The binder covered a largely helical face of a phospholipid transport system transporter-binding protein from Gammaproteobacteria. Alanine, valine and leucine made up the middle of this surface, with arginines and aspartates around its rim.

Target sequence: MSERFTLEHRSDTQARVCGRIDVDNAARALAAGEPLSVARGRLEIDLKDLQSADSVTLAVLLAWSARARRSGGELVYRDVSPRLRSIAHLSDAEGLLGIESRDN

Starting minibinder, 76 residues with two helices facing the target: SEKKRKELEERLERLKAGKRLMEVGIMKEIYEYFLEPKPDSPEGIKKFEKLKKIVKSLLKEFDKKIAEVEKELAEL

Predicted complex (target, then binder):
């Protein structure tokens, strides 16, 4: 069983998540988000290659966003899958997380 | 086999530890997400309740997988 997910920093303002977040790696995924706290600005996180779309995944993304806001920054999620968007919608979290993929 | 049993036992321990760490860690982030968490507005209360539902769903996923692994272990 693969428990792999990766968080790749592309620049000071862009990162990408690949693979799956699931119950086997959720605690590690939560902890891995600590460097995403860009205290002074926005960090775009590309979710195009994120293959999981469940409550575990949503909880991790929410926690990352909350931590960044506490530090004075903001995470902006891009290319959110339709399934993950649906789960976020059902939890009324789309607006809170900025999960919608939009140009401008 | 003995290797399979050991793998399942280790996974079970990781899942249980992960569940506890996620519950504590996510609850902490929810609290800090509300900054100065006085839910003195309907919007603040509503947001908090929605986030609590996300946590409940998360823990349910852990319990489901833990039960699956426990069943596999019992069948060796």
């Amino acid at each position: 069983m693969s428990e792999r997910f990766t968080l790749e920093h592309r620049s000071d303002t862009q990162a990408r998540v690949c693979g799956r977040i699931d119950v086997d790696n959720a605690a590690r995924a939560l902890a891995a988000g600590e460097p995403l706290s860009v205290a002074r600005g926005r960090l775009e996180i590309d979710l195009k290659d994120l293959q999981s779309a469940d409550s575990v995944t949503l909880a991790v993304l929410l926690a990352w966003s909350a931590r960044a806001r506490r530090s004075g920054g903001e995470l902006v999620y891009r290319d959110v899958s339709p399934r993950l968007r649906s789960i976020a919608h059902l939890s009324d979290a789309e607006g809170l997380l900025g999960i919608e993929s939009r140009d401008n | 086999s003995e290797k399979k049993r050991k793998e399942l036992e280790e996974r079970l321990e990781r899942l249980k530890a992960g569940k506890r760490l996620m519950e504590v860690g996510i609850m902490k982030e929810i609290y800090e997400y509300f900054l100065e968490p006085k839910p003195d507005s309907p919007e603040g209360i509503k947001k908090f309740e929605k986030l609590k539902k996300i946590v409940k769903s998360l823990l349910k996923e852990f319990d489901k997988k833990i039960a699956e692994v426990e069943k596999e272990l019992a069948e060796l």

All structures were modelled, and whether a change helped, hurt or maintained binding was decided by calculation rather than measurement. Each mutant was made from and compared with the reference, meaning the best design up to that point.

## Mutant 1: position 33

Glutamate in place of Tyr33 was predicted to be neutral and was not kept. The tyrosine had rested against target Ala66 and Arg69. Glutamate preserved both contacts, reached Arg70 and formed a salt bridge with Arg69, while binder Lys47 lost target Leu96. An exposed ion pair may gain little over leaving both charges in water.

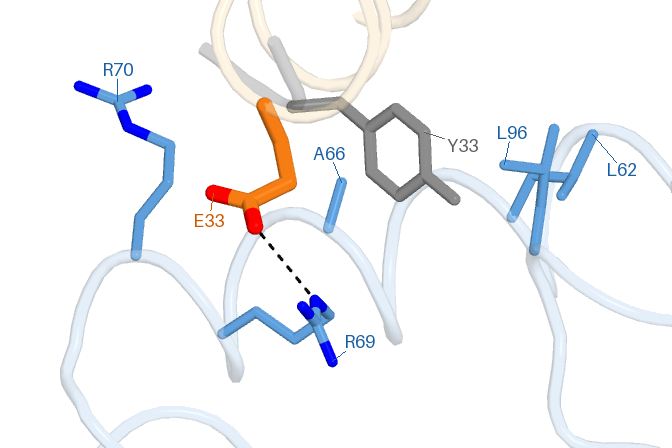
Glutamate in place of Tyr33 near target Ala66, Arg69 and Arg70, with the old side chain gray, the new one orange and target residues blue. Each close-up shows one of several predicted models, with close polar atoms joined by dashes; the text counts only contacts that most of the models share.

## Mutant 2: positions 33 and 58

With alanine in place of both Tyr33 and Leu58, the design was predicted to bind better and became the reference. Ala33 touched target Ala66, Arg69 and now Arg70, while position 58 kept target Val56 and exchanged Ala59 for Ser55. Binder Ile26 and Ile30 gained target Ala63 and Leu62, respectively, and binder Met22 moved from target Ala26, Ala27 and Leu30 to Ala59. Smaller side chains may have let the helices settle differently, though neither change was tested alone.

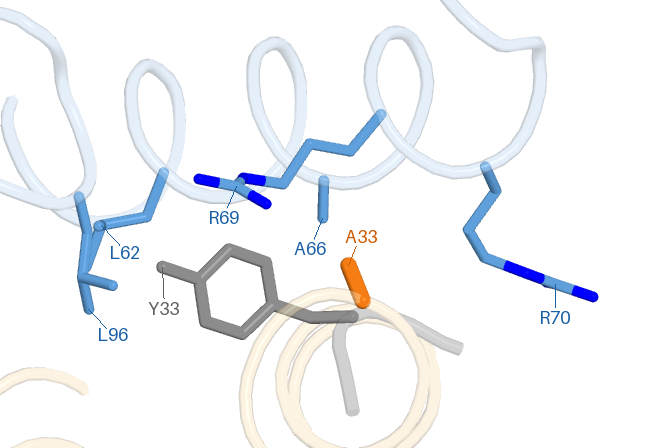
Alanine in place of Tyr33, near target Ala66, Arg69 and Arg70.

## Mutant 3: positions 11 and 32

Glutamine in place of Arg11 and leucine in place of Glu32 were predicted to be tolerated, leaving the reference unchanged. At position 11, a salt bridge to target Asp24 became a hydrogen bond. Leu32 still lay against target Arg70 but could not pair with its charge. Neither salt bridge appeared essential.

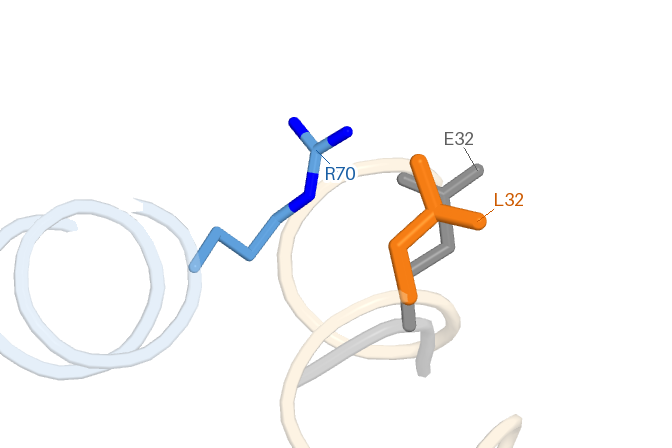
Leucine in place of Glu32, beside target Arg70.

## Mutant 4: positions 21 and 29

Tyrosine in place of Leu21, with tryptophan in place of Glu29, was computed to be neutral, and neither was retained. Position 21 kept target Leu30 but lost Ala27. Tryptophan traded the salt bridge with target Arg67 for packing against Ala63 and Arg67. Binder Lys50 and Ala33 lost target Asp92 and Arg70, respectively, so gains and losses may have cancelled.

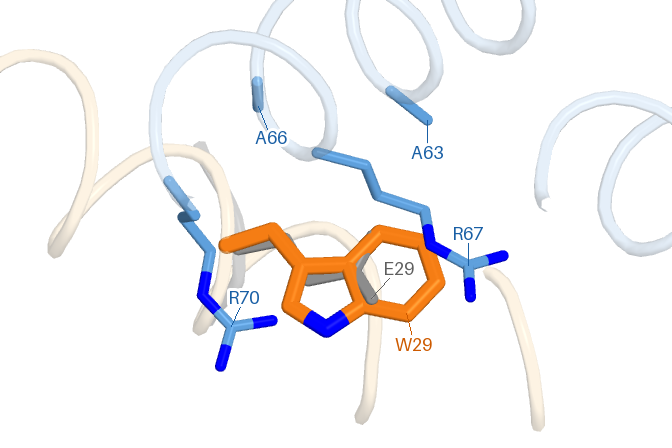
Tryptophan in place of Glu29, near target Ala63 and Arg67.

## Mutant 5: position 50

Arginine in place of Lys50 made no appreciable predicted difference, and lysine stayed. Both formed a salt bridge with target Asp92, although arginine gave up the contact with Ser91. Either positive side chain seemed to suit this acidic edge.

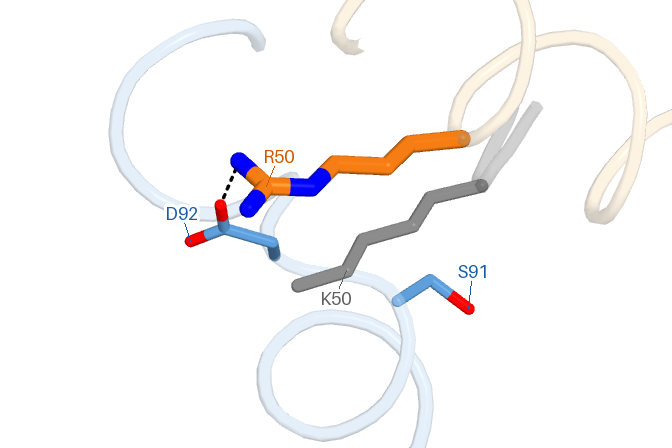
Arginine in place of Lys50, beside target Ser91 and Asp92.

## Mutant 6: position 29

Methionine in place of Glu29 was predicted to be tolerated but was not adopted. The salt bridge to target Arg67 gave way to packing against Ala66 and Arg67. Arginine has a hydrocarbon stem, and covering it may compensate for a lost ion pair, as with tryptophan earlier.

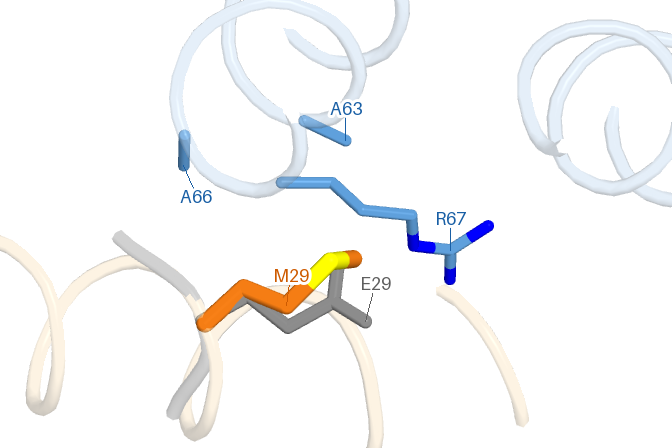
Methionine in place of Glu29, near target Ala63, Ala66 and Arg67.

## Mutant 7: positions 22 and 33

The mutant with glycine in place of Met22 and leucine in place of Ala33 was predicted to bind far worse and was dropped. Methionine had touched target Ala59, whereas glycine had no consistent partner. Leu33 kept target Ala66 and Arg69 but lost Arg70, and binder Phe34 came away from target Ser65, Ala66 and Arg69. A new backbone hydrogen bond from binder Ala58 to target Ser55 apparently could not offset the lost packing.

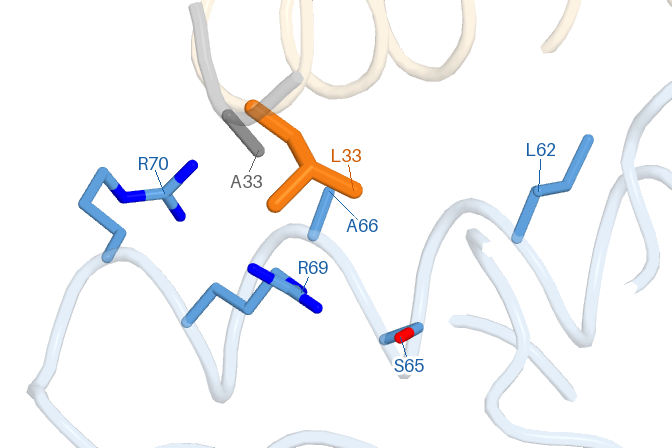
Leucine in place of Ala33, near target Ser65, Ala66 and Arg69.

## Mutant 8: positions 33 and 62

Leucine in place of Ala33 and histidine in place of Phe62 were predicted to be neutral, so the reference stood. Leu33 retained only target Ala66, and histidine lay against target Val23 as phenylalanine had. Leucine's acceptability here pointed to Gly22 as the likelier problem in the previous mutant, without proving it.

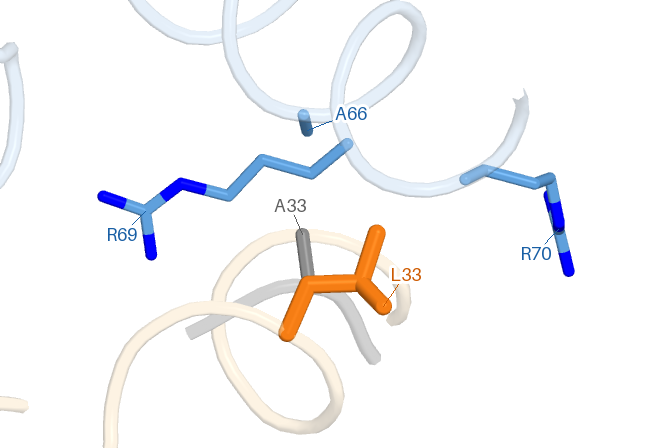
Leucine in place of Ala33, near target Ala66, Arg69 and Arg70.

## Mutant 9: positions 32 and 58

Arginine in place of Glu32, together with glutamate in place of Ala58, was strongly disfavored by the calculation and discarded. The binder could not be placed reliably, so its new contacts were unknown. In the reference geometry, arginine would face the like charge of target Arg70, and glutamate would bring a charge against target Ser55 and nonpolar Val56. Either could have been responsible.

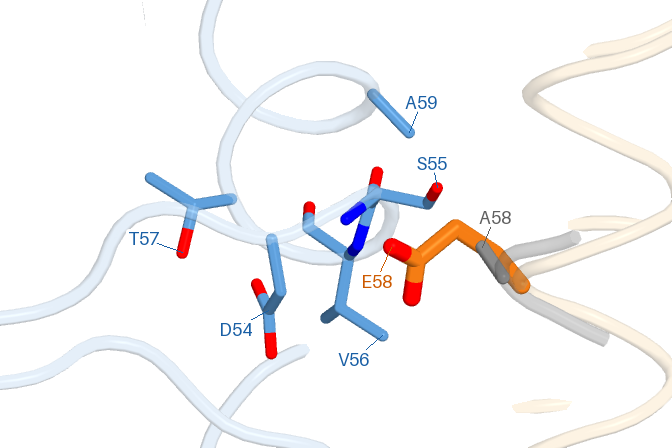
Glutamate in place of Ala58, laid onto the reference pose near target Asp54, Ser55 and Val56.

## Mutant 10: position 26

Serine in place of Ile26 was predicted to be tolerated, though isoleucine remained in the reference. Isoleucine had packed against target Leu30 and Ala63, which the small polar serine hardly reached. The contacts did not explain why this loss cost so little.

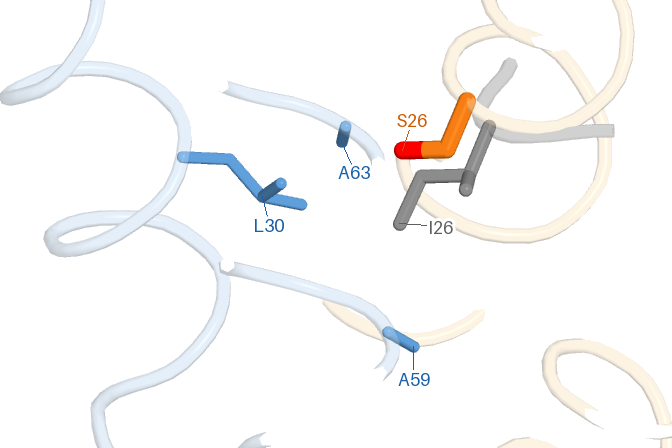
Serine in place of Ile26, near target Leu30, Ala59 and Ala63.

## Mutant 11: positions 11 and 34

Histidine in place of Arg11 and arginine in place of Phe34 were computed to be neutral and went no further. Histidine replaced the salt bridge to target Asp24 with a hydrogen bond. Arg34 abandoned phenylalanine's contacts with target Ser65, Ala66, Arg69 and Leu96 and hydrogen-bonded to the backbone of Arg70. Binder Leu35 picked up target Leu96, perhaps compensating.

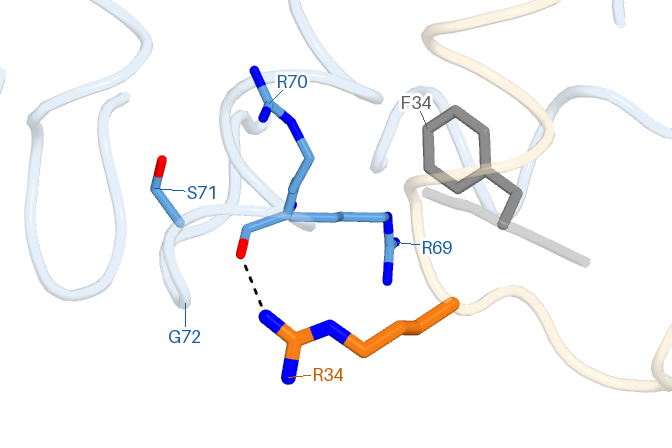
Arginine in place of Phe34 near target Arg69 and Arg70, with the old binder laid onto the new pose.

## Mutant 12: positions 22 and 51

With valine in place of Met22 and tryptophan in place of Leu51, predicted binding was about the same, and the reference held. Valine lost target Ala59 and only grazed Ala26 and Leu30. Tryptophan kept target Leu96 while exchanging Leu62 for Ala93. Methionine's full reach therefore seemed dispensable, at least in this pairing.

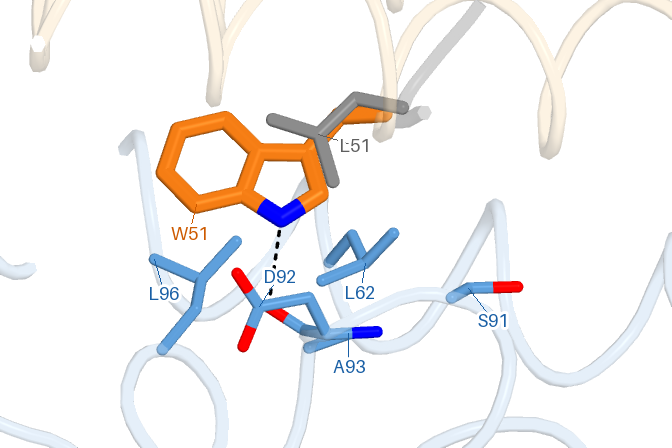
Tryptophan in place of Leu51, near target Leu62, Ala93 and Leu96.

## Mutant 13: positions 32 and 47

Glycine in place of both Glu32 and Lys47 was predicted to be advantageous, and this mutant became the reference. Position 32 lost its packing and salt bridge with target Arg70, while position 47 stayed marginal to target Leu96. Binder Glu29 took over the pairing with Arg70, and binder Ile26 and Phe62 gained target Ala59 and Val56, respectively. The benefit was plausibly indirect and could not be assigned to either glycine.

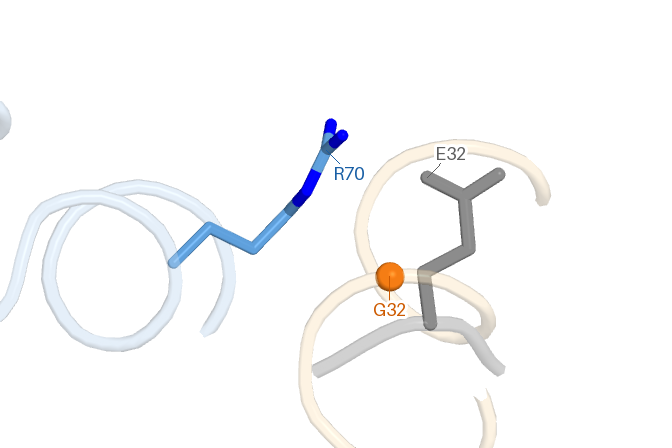
Glycine in place of Glu32, beside target Arg70.

## Mutant 14: positions 32 and 51

Tyrosine in place of Gly32 and isoleucine in place of Leu51 were computed to be unfavorable and were rejected. Tyrosine restored packing against target Arg70, while isoleucine kept target Leu96 but lost Leu62. Binder Glu29 lost its Arg70 salt bridge and its packing against target Arg67, and binder Ile26 lost target Ala59. Bulk at 32 may have undone the preceding rearrangement, although isoleucine could also have contributed.

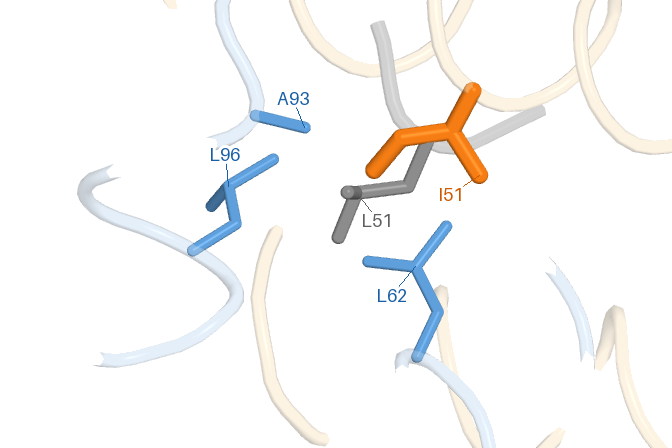
Isoleucine in place of Leu51, near target Leu62, Ala93 and Leu96.

## Mutant 15: position 51

Glycine in place of Leu51 was predicted to be beneficial and was carried forward. Leucine had contacted target Leu62 and Leu96, which glycine scarcely reached. Farther along the interface, binder Met22 left target Ala59 for Ala26, Leu30 and Val60. Removing the side chain may have allowed a better overall fit, since the local contacts alone did not account for the gain.

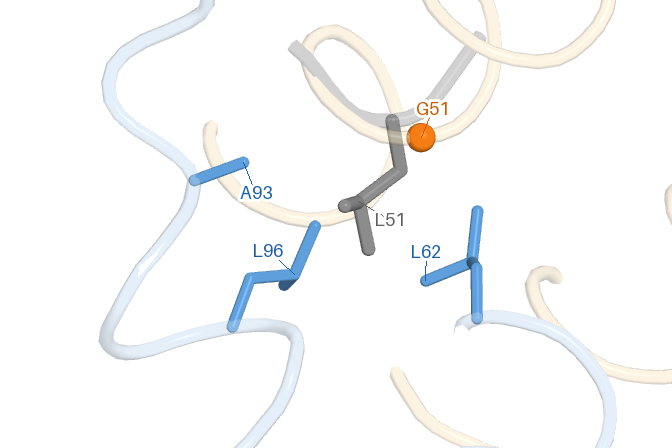
Glycine in place of Leu51, near target Leu62, Ala93 and Leu96.

## Mutant 16: positions 33 and 57

Leucine in place of Ala33, with tyrosine in place of Ser57, was predicted to be neutral and was not retained. Leucine added target Arg70 to Ala66 and Arg69, but binder Phe34 lost Arg69, suggesting an even trade. Tyrosine, like serine, only skimmed target Ser55, so its ring found little to cover.

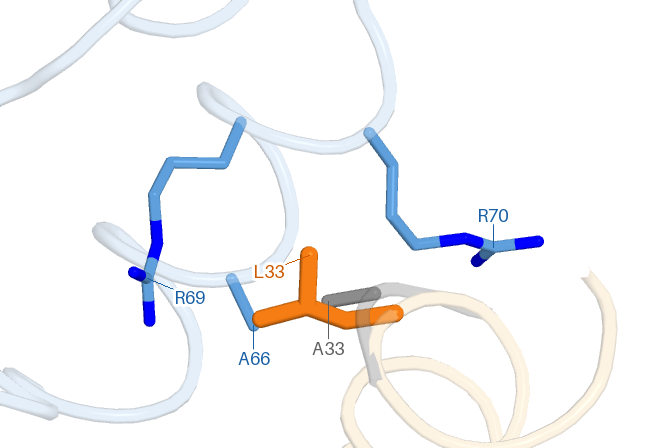
Leucine in place of Ala33, beside target Ala66, Arg69 and Arg70.

## Mutant 17: positions 11 and 30

Asparagine in place of Arg11 and glutamine in place of Ile30 were predicted to be damaging, so the reference remained. The short asparagine lost the salt bridge to target Asp24, without the hydrogen bond that glutamine and histidine had supplied there. Gln30 lost isoleucine's hydrophobic contact with target Leu62. Both losses were plausible causes, and they were not separated.

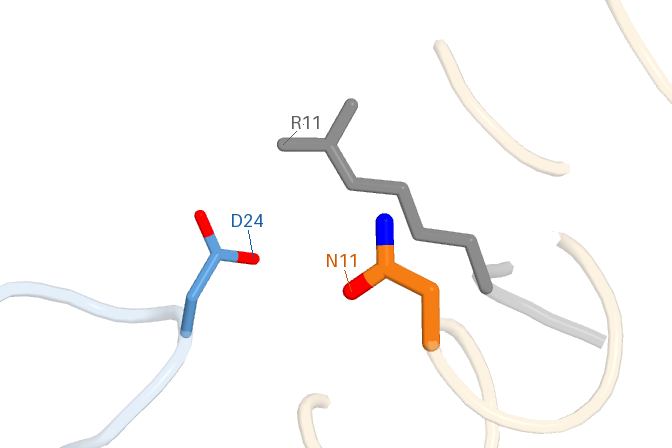
Asparagine in place of Arg11, near target Asp24.

## Mutant 18: positions 54 and 57

Glutamate in place of Ile54 and leucine in place of Ser57 were disfavored by the calculation and set aside. Isoleucine had covered target Leu58, Ala59 and Leu62. Glutamate lost Ala59 and hydrogen-bonded to target Ser91, probably poor compensation for putting a charge among leucines. Leu57 only brushed target Ser55 and Ser91, making glutamate the likelier, though unproven, cause.

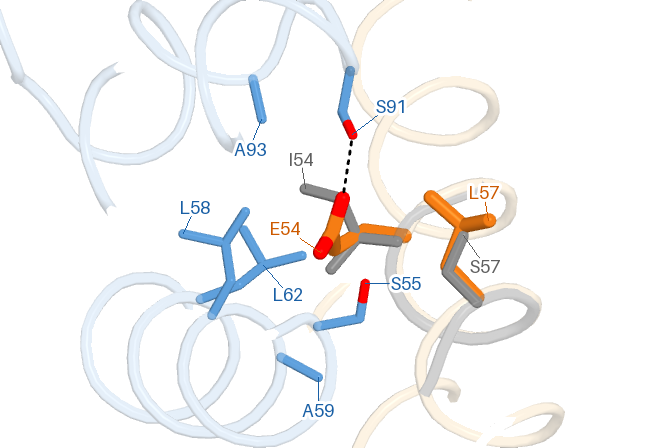
Glutamate in place of Ile54 and leucine in place of Ser57, near target Ser55, Leu58, Leu62 and Ser91.

Mutant 15 was the best design overall and was predicted to bind far better than the start, with a confidently modelled interface. It carried alanine at positions 33 and 58 and glycine at 32, 47 and 51.

Final sequence: SEKKRKELEERLERLKAGKRLMEVGIMKEIYGAFLEPKPDSPEGIKGFEKGKKIVKSALKEFDKKIAEVEKELAEL

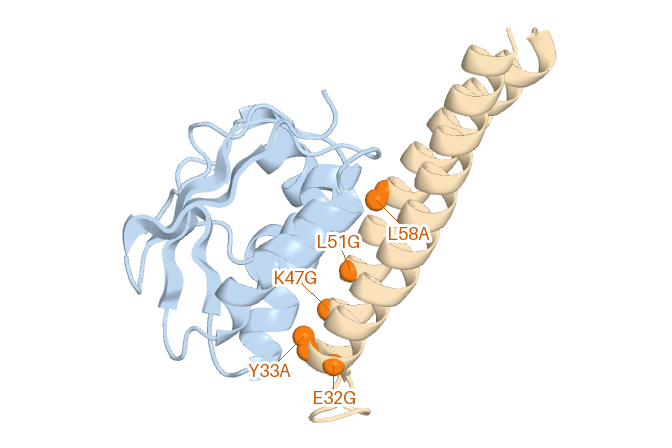
The final complex, with the target pale blue, the binder pale orange and the side chains that differ from the start as orange spheres.

The predictions favored a nonpolar center, with binder Met22, Ile26, Ile30 and Ile54 covering the target patch around Leu30, Ala59 and Leu62. Binder Phe34 extended the packing to target Arg69 and Leu96, and binder Leu15 and Phe62 covered target Val23. At the rim, binder Arg11, Glu29 and Lys50 paired with target Asp24, Arg67/Arg70 and Asp92, respectively. These rim positions were flexible: 11 accepted a hydrogen-bonding side chain with enough reach, 29 a large nonpolar one, and 50 arginine. Positions 26 and 34 also tolerated polar replacements.

Around these contacts, the calculation preferred small residues at 32, 33, 47, 51 and 58, although only glycine at 51 was tested alone. It argued against glycine at 22, glutamate at 54 or 58, arginine or tyrosine at 32, and asparagine at 11 with glutamine at 30, with each of these cautions resting on paired changes.